The target is a DUF4162 domain-containing protein from Micrococcaceae, and the binder is a nanobody. Residues are numbered sequentially along each chain as shown.

Target: MDRINLRGSGNTSAAAAALKALPGVQHVDGGGTGLILTVQDGPSVMPAIVTGAGTAGMAVTSVEIARPDLESVFLHLTGKALRD

Starting nanobody: QVQLQESGGGLVQPGGSLRLSCAASGSDFSIDLMGWYRQVPGKERELVATIHNKDTKNFADSARGRFTISRGNAKNTVYLQMNNLKPEDTAVYYCWSLGLDPPGPSTWGQGTQVTVSS

In silico complex, binder last:
Amino acid sequence: MDRINLRGSGNTSAAAAALKALPGVQHVDGGGTGLILTVQDGPSVMPAIVTGAGTAGMAVTSVEIARPDLESVFLHLTGKALRD
Amino acid sequence: QVQLQESGGGLVQPGGSLRLSCAASGSDFSIDLMGWYRQVPGKERELVATIHNKDTKNFADSARGRFTISRGNAKNTVYLQMNNLKPEDTAVYYCWSLGLDPPGPSTWGQGTQVTVSS
């Protein structure tokens, strides 16, 4: 699952509610000036997420994406495999 | 760095039309998502319309059916055609853009005033 961090201003609470209903969005957390989304495929859903936040009243000022990689998955599955 | 320059604002009578233009210039950033926000003094900026790099368009309810958005190819230019203008459309209109690969900060223009008054 990809994670998307939206920063912005305005009605982030309404944006969070609207974004939870979008296809490909599993979880939305946060508030204030930022939302953190857990999504199936970050690049494919990102235009809808930014636009959806905007129509709900959140003006998006930045977007960051964190995607799983082999190192992250490897460390998660094995934990401390590289210690010994 | 991307820089955005709006043009085409002005004074128009109710029922009239205006076309806003936004030209993007500057660095090599990919500009996948562009659009327009507007702001009435004392209120938050509100989204008017967006266009994704593949001609996917979205509109706020207040704009749907009256406004159209389009994108010029080689110049990274976006147009907002506003028809059947109403006094409540009076605002400063800001061009806005966001690169999606890689994502990063959005870019805002300086704004162009649209005034709808008899």

The structures and the binding outcomes described here are all computed; no laboratory affinity measurement backs any of them.

## Mutant 1: L33→F + H52→T

The L33→F + H52→T mutant probably binds the target far worse than the starting nanobody, which therefore stayed the working design. L33, in CDR1, had packed on the target's V50, and H52, in CDR2, on the target's P47. Both target residues lie on a helix. With F33 and T52 in place, the model gave no reliable placement of the binder, so there are no new contacts to compare. One mutation enlarges a side chain and the other shrinks one, so a poorer fit is a plausible reason, but the pair cannot be separated.

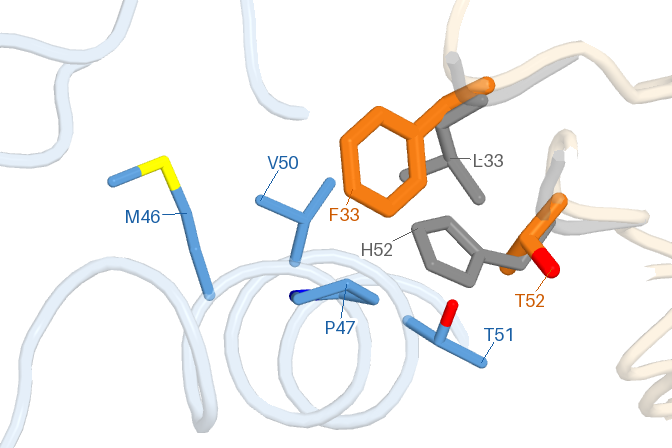
Close-up of L33→F + H52→T laid onto the earlier design's pose, old side chains gray, new ones orange, and target residues M46, P47, V50 and T51 blue. Throughout, dashed lines are the polar contacts of just the one model drawn; a bond that most other predictions lack is treated as absent in the text.

## Mutant 2: G104→Y + P105→R

Versus the working design, the G104→Y + P105→R mutant is probably a much weaker binder, and it was not carried forward. Both positions are in CDR3. G104 had made a backbone-to-backbone hydrogen bond with the target's V63, on a strand, while P105 only grazed T61 and S62. The mutant had no trustworthy pose, so the fate of that hydrogen bond is unknown. Nor can the loss be assigned to Y104 or R105 alone.

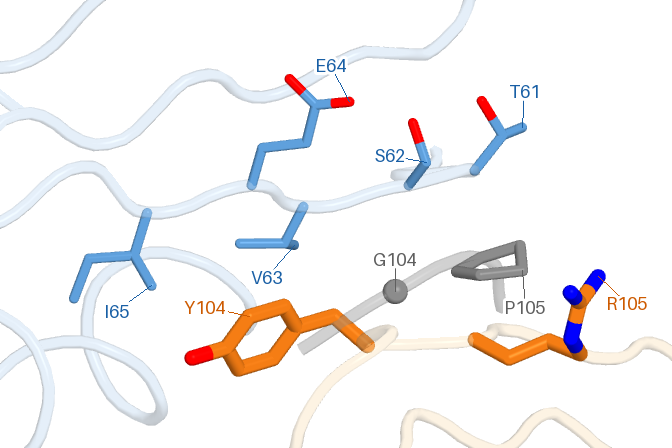
Close-up of G104→Y + P105→R laid onto the earlier design's pose, with target residues T61, S62, V63, E64 and I65.

## Mutant 3: L100→S + P105→R

The L100→S + P105→R mutant behaved in the predictions as a compromised binder, so the starting nanobody was still the one to build on. L100, in CDR3, had packed on the target's M46 and P47. In the mutant the whole binding pose changed: S100 made only slight contact with T78, G79 and K80, and R105 held nothing steadily. Serine is small and polar, so it probably could not replace leucine's greasy contact with M46 and P47, though R105 may have contributed.

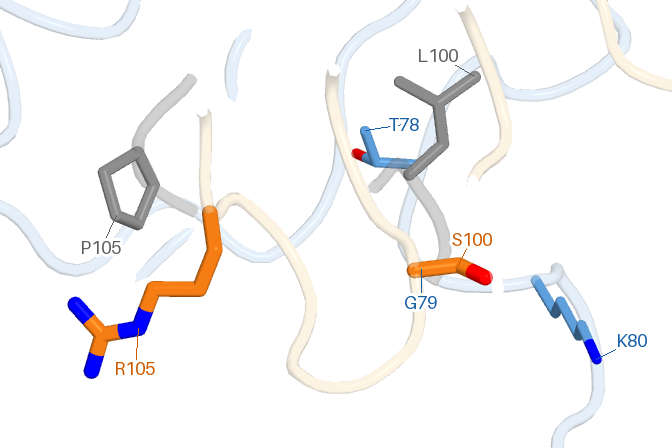
Close-up of L100→S + P105→R with the old binder laid onto the new pose, showing target residues T78, G79 and K80.

## Mutant 4: F59→N + L100→D + P103→I

The target is predicted to associate far less readily with the F59→N + L100→D + P103→I mutant, and the working design did not change. F59, in CDR2, had only brushed the target's T55. The two CDR3 residues mattered more: L100 packed on M46 and P47, and P103 on M46, V63 and I65. No confident pose came back for the mutant. The likeliest problem is the negative charge of D100 beside nonpolar target residues, but three mutations arrived together and none can be blamed on its own.

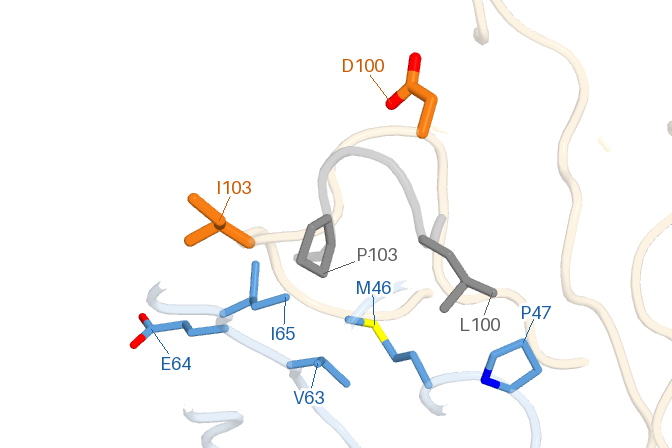
Close-up of L100→D and P103→I laid onto the earlier design's pose, with target residues M46, P47, V63, E64 and I65.

## Mutant 5: G104→Y + P105→I + S106→I

The G104→Y + P105→I + S106→I mutant was compared with the working design, and its predicted binding was judged better. It became the new working design. Y104 gave up the backbone hydrogen bond to the target's V63 but packed on I65. S106 had hydrogen-bonded to the backbone of V60 and T61; I106 instead packed on V60, T61 and S62. I105 made no steady contact. Elsewhere, L33 gained P47, E44 gained a hydrogen bond to S9, and T50 now also packed on T51, while W96 lost its hydrogen bond to the backbone of V60.

The gain plausibly comes from larger nonpolar surface against the strand. Y104 had already appeared in a failed mutant beside R105, so its value seems to depend on its neighbors.

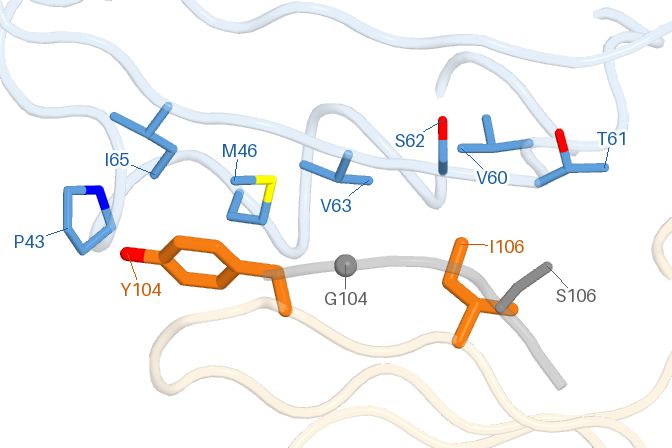
Close-up of G104→Y and S106→I, with target residues P43, M46, V60, T61, S62, V63 and I65.

## Mutant 6: T50→V + N58→D + L98→F

The T50→V + N58→D + L98→F mutant probably binds the target worse than the working design, which was kept. T50, in CDR2, had both packed on and hydrogen-bonded to the target's T51; V50 of the binder did neither. D58 only grazed T51, where N58 had packed. In CDR3, F98 kept L98's contacts with M46 and V50 and added V63. Valine's side chain cannot hydrogen-bond, so the lost link to T51 is a reasonable suspect, and the extra contact from F98 did not make up the difference.

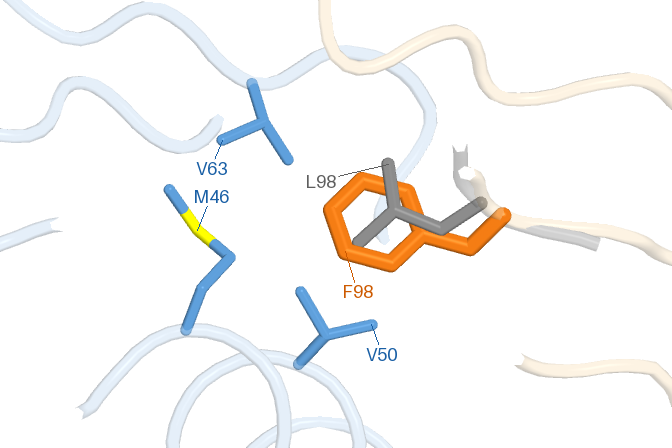
Close-up of L98→F, with target residues M46, V50 and V63.

## Mutant 7: L98→D + L100→I

Versus the working design, the L98→D + L100→I mutant is probably a far weaker binder, and it was set aside. L98 had packed on the target's M46 and V50, and L100 on M46 and P47, so both mutations fell on the nonpolar part of CDR3. The model could not place the mutant with confidence. A charged aspartate facing M46 and V50 is the simpler suspect, since isoleucine is about as greasy as leucine, but the two were not tested apart.

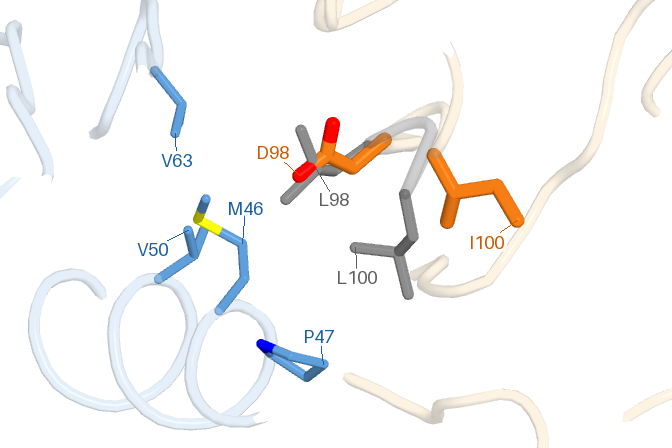
Close-up of L98→D + L100→I laid onto the earlier design's pose, with target residues M46, P47, V50 and V63.

## Mutant 8: D55→G + I106→D

The D55→G + I106→D mutant behaved as a badly compromised binder in the predictions, leaving the working design as it was. D55, in CDR2, had no steady contact with the target to lose. I106 did: it packed on V60, T61 and S62. The mutant gave no dependable pose. The likely reason is that D106 puts a charge where a nonpolar side chain had been packing, although a contribution from G55 cannot be excluded.

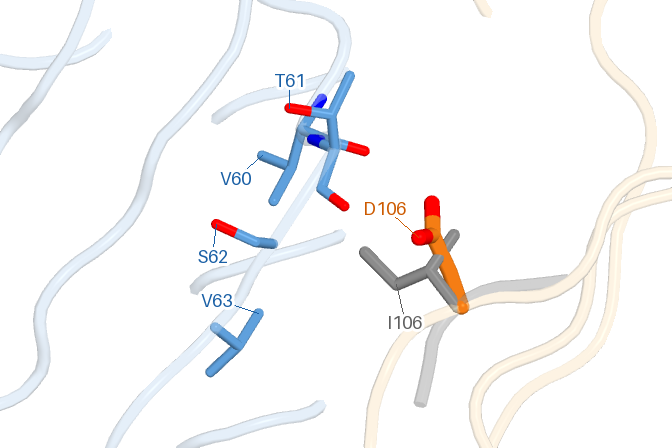
Close-up of I106→D laid onto the earlier design's pose, with target residues V60, T61, S62 and V63.

## Mutant 9: P102→R + P103→N

The target is predicted to associate more readily with the P102→R + P103→N mutant, which replaced the working design. The new CDR3 side chains do not show why. R102, like P102, had no steady contact, and N103 grazed the target's V63 just as P103 had. The visible change was next door, where Y104 now packed on M46 and V63 as well as I65. Losing two prolines may have let the loop settle differently, but that is only an inference.

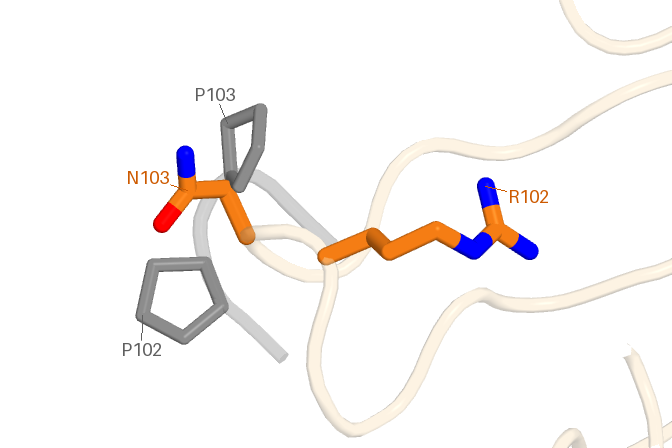
Close-up of P102→R + P103→N, with no target residue close enough to be drawn.

## Mutant 10: W96→F + Y104→Q

The W96→F + Y104→Q mutant was compared with the working design, and its predicted binding was judged far worse. It was not adopted. F96 kept W96's packing on the target's V50. Q104 still packed on M46 and I65 but lost V63. L98 gained M46, and I106 exchanged T61 for V63. Swapping an aromatic ring for a polar chain at 104 may have hurt, yet the modest change in contacts does not explain so large a drop.

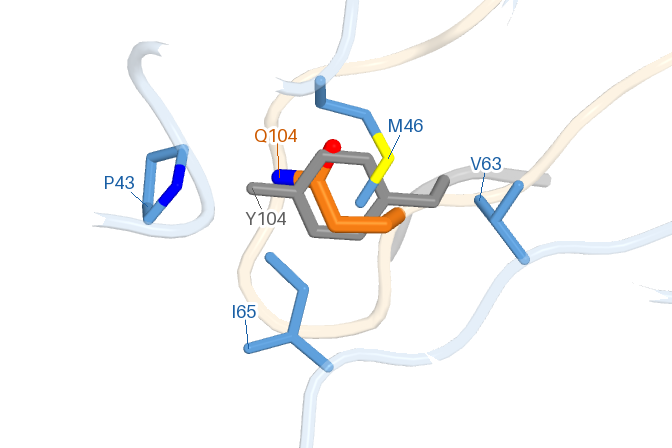
Close-up of Y104→Q, with target residues P43, M46, V63 and I65.

## Mutant 11: T50→L + L98→V + N103→G

The T50→L + L98→V + N103→G mutant probably binds the target far worse, and the working design stood. T50 had packed on and hydrogen-bonded to the target's T51, L98 had packed on V50, and N103 had only touched V63 lightly. No convincing pose was found for the mutant. Leucine at 50 cannot make a side-chain hydrogen bond, and valine at 98 is smaller than leucine. Either could matter, and this mutant does not say which.

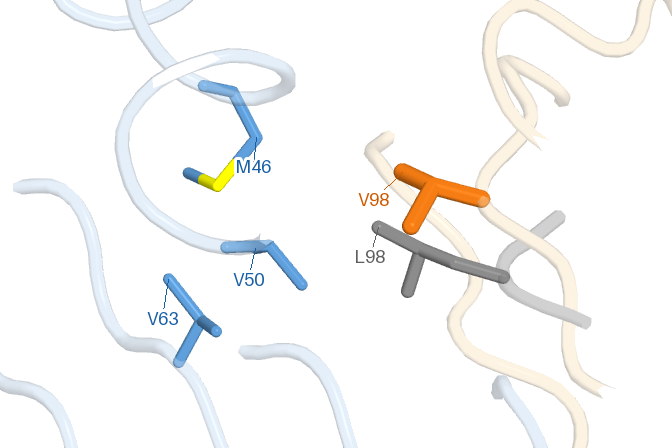
Close-up of L98→V, with target residues M46, V50 and V63.

## Mutant 12: L33→Q + H52→T + K57→T

Versus the working design, the L33→Q + H52→T + K57→T mutant is probably the weaker binder, so it went no further. Q33 looked good locally: it packed on the target's P47 and hydrogen-bonded to T51 and to the backbone of P47, though it lost L33's packing on V50. T52 merely grazed P47, where H52 had packed, and position 57 had no steady contact before or after. L100 also lost M46 and P47. The new hydrogen bonds apparently did not repay the lost packing.

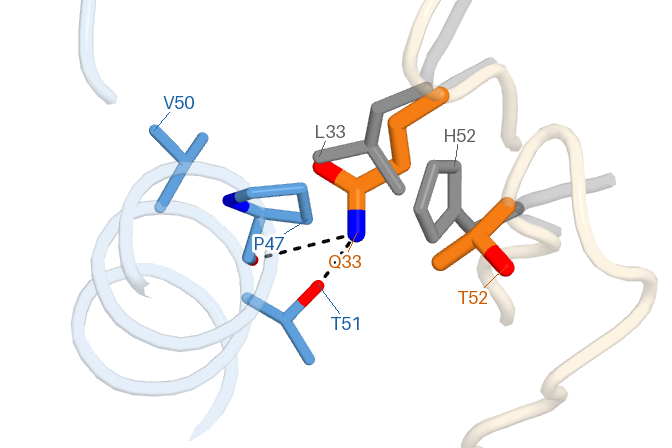
Close-up of L33→Q and H52→T, with target residues P47, V50 and T51.

## Mutant 13: Y104→L + I106→L

The Y104→L + I106→L mutant behaved as a severely compromised binder in the predictions, and the working design was retained. Y104 had packed on the target's M46, V63 and I65; L104 packed on I65 and L75 instead. L106 kept V60 and T61 but lost S62, and L98 lost V50. Both replacements are nonpolar, so greasiness alone does not seem to be enough here. The loss of tyrosine's larger aromatic surface may be part of the reason.

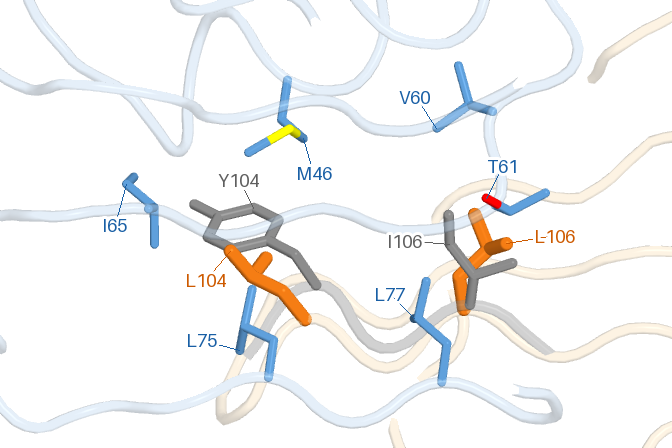
Close-up of Y104→L + I106→L with the old binder laid onto the new pose, showing target residues M46, V60, T61, I65, L75 and L77.

## Mutant 14: L33→Q + W96→Q

The target is predicted to associate about as readily with the L33→Q + W96→Q mutant as with the working design, which was left unchanged. Q33 made the same hydrogen bonds to T51 and the backbone of P47 as before. Q96 gave up W96's packing on V50 for a hydrogen bond to the backbone of V60. L98 gained M46 and P47 just as L100 lost them, and Y37 gained G54. Gains and losses seem to have roughly balanced.

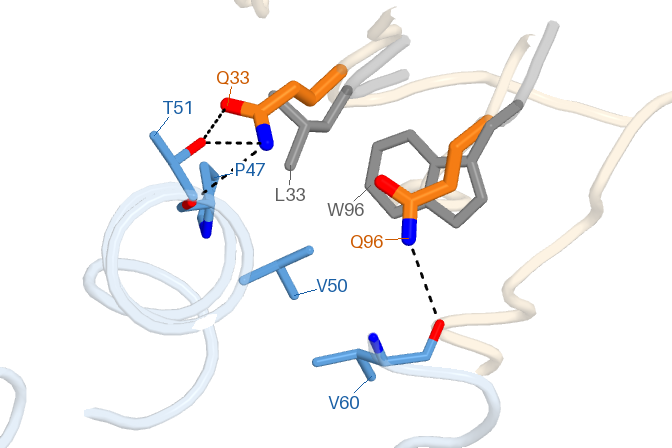
Close-up of L33→Q + W96→Q, with target residues P47, V50, T51 and V60.

## Mutant 15: L33→Q + K57→T

The L33→Q + K57→T mutant was compared with the working design, and its predicted binding was judged far worse. The working design carried on. Q33 again hydrogen-bonded to T51 and the backbone of P47 and packed on P47, but V50 was lost, and L100 let go of M46 and P47. Neither K57 nor T57 held the target steadily. The lost nonpolar packing fits the direction of the result, but not clearly its size.

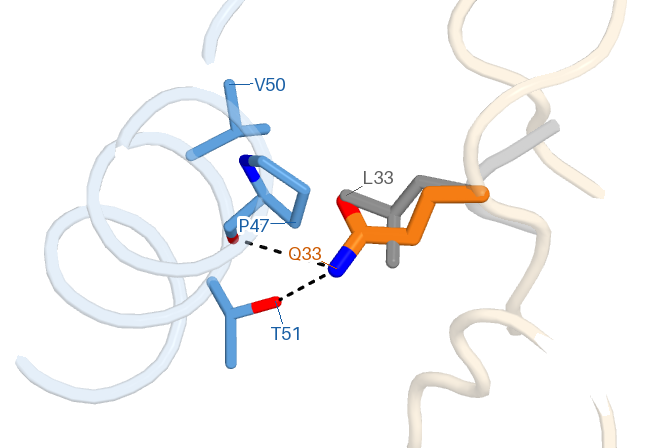
Close-up of L33→Q, with target residues P47, V50 and T51.

## Mutant 16: L33→Q + H52→T

The L33→Q + H52→T mutant probably binds the target far worse, and it was dropped. Q33 kept its hydrogen bonds to T51 and the backbone of P47 but no longer packed on P47 or V50. T52 had no steady contact, and L100 again lost M46 and P47. The smaller threonine probably could not fill histidine's place against P47, so packing on that helix thinned at several points at once.

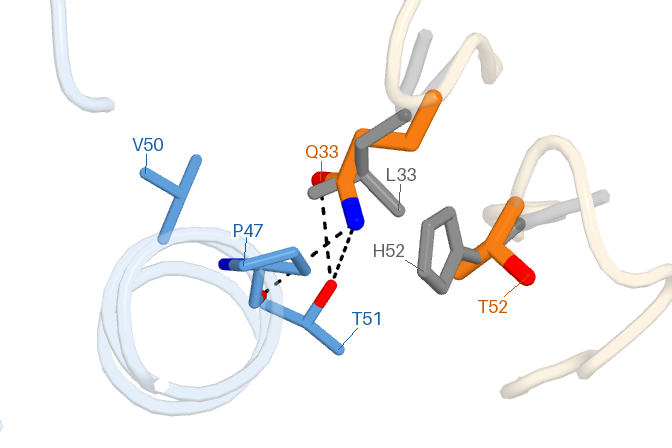
Close-up of L33→Q + H52→T with the old binder laid onto the new pose, showing target residues P47, V50 and T51.

## Mutant 17: D32→L + W96→Q

Versus the working design, the D32→L + W96→Q mutant is probably the stronger binder, and it became the new working design. L32, in CDR1, lightly touched the target's P47, where D32 had held nothing steadily. Q96 exchanged packing on V50 for a hydrogen bond to the backbone of V60. L98 took over M46 and P47 from L100, and Y37 gained G54. Replacing a charge with a nonpolar side chain near P47 may have helped, but the credit belongs to the pair.

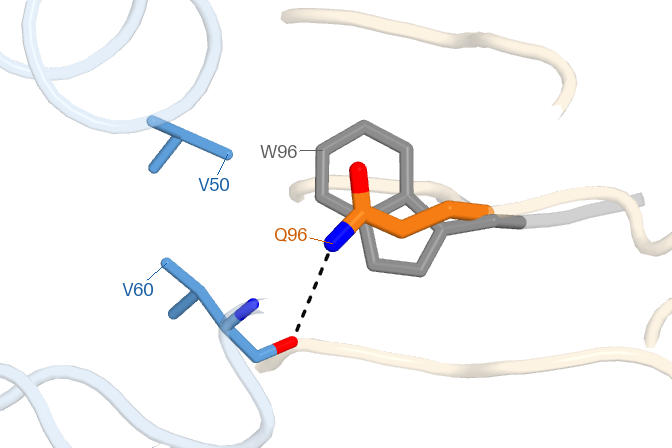
Close-up of W96→Q, with target residues V50 and V60.

## Mutant 18: Y104→I + I106→L

The Y104→I + I106→L mutant behaved as a compromised binder in the predictions, so the working design remained. I104 kept V63 and I65 but lost the target's M46. L106 held V60, T61 and V63 but lost V50 and S62. Isoleucine is smaller than tyrosine and has no ring, which may explain the lost reach to M46, though I106→L could share the blame.

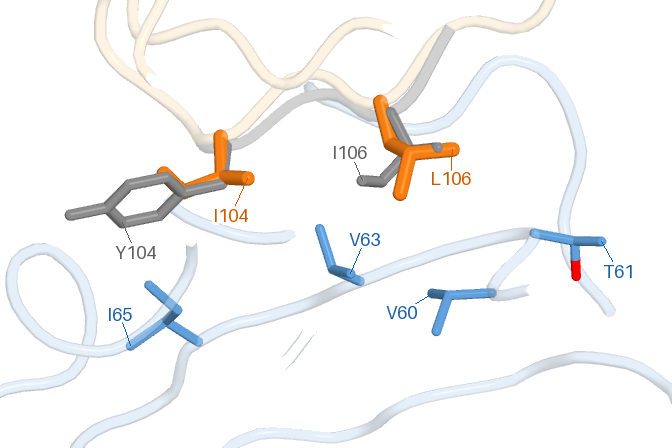
Close-up of Y104→I + I106→L with the old binder laid onto the new pose, showing target residues V60, T61, V63 and I65.

## The final design

The best design overall was the D32→L + W96→Q mutant, which also carries G104→Y, P105→I, S106→I, P102→R and P103→N. It is predicted to bind far better than the starting nanobody.

Final nanobody: QVQLQESGGGLVQPGGSLRLSCAASGSDFSILLMGWYRQVPGKERELVATIHNKDTKNFADSARGRFTISRGNAKNTVYLQMNNLKPEDTAVYYCQSLGLDRNYIITWGQGTQVTVSS

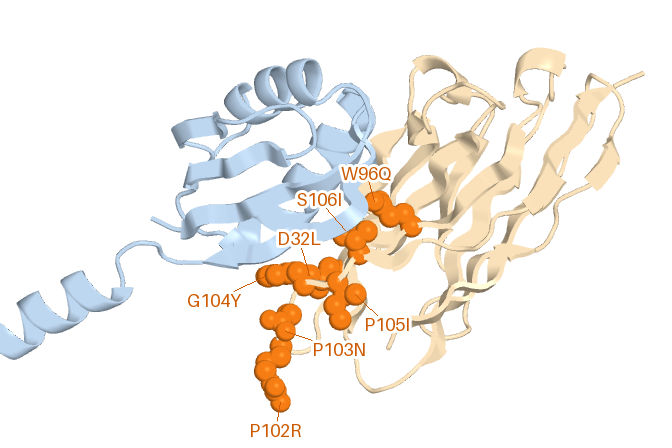
The whole final complex, with the target pale blue, the binder pale orange, and the side chains that differ from the start shown as orange spheres.

## What this target wants from a binder

The predictions favor a mostly nonpolar CDR3 against the target's M46, P47 and V50 on the helix and V60 to I65 on the strand. At 104 they favor tyrosine: glutamine, leucine and isoleucine all came out behind it, always with a second mutation. At 106 they favor isoleucine; leucine was in two weaker mutants and aspartate in a much weaker one. Leucine looks best kept at 98, where phenylalanine, valine and aspartate all appeared in losing combinations. L100 is less certain, because its contacts had passed to L98 in the final design.

A few polar contacts also seem worth having. T50 hydrogen-bonds to the target's T51, and mutants with valine or leucine there fared worse. Q96 reaches the backbone of V60 and was at least tolerated in both mutants that carried it. At 33, leucine remains the safer choice: glutamine gained hydrogen bonds but never produced a predicted improvement. H52 packs on P47, and every mutant with threonine there lost, though always with a change at 33 as well.

What to avoid, on these predictions, is a negative charge at 98, 100 or 106, and arginine at 105, though each was tested only in combination.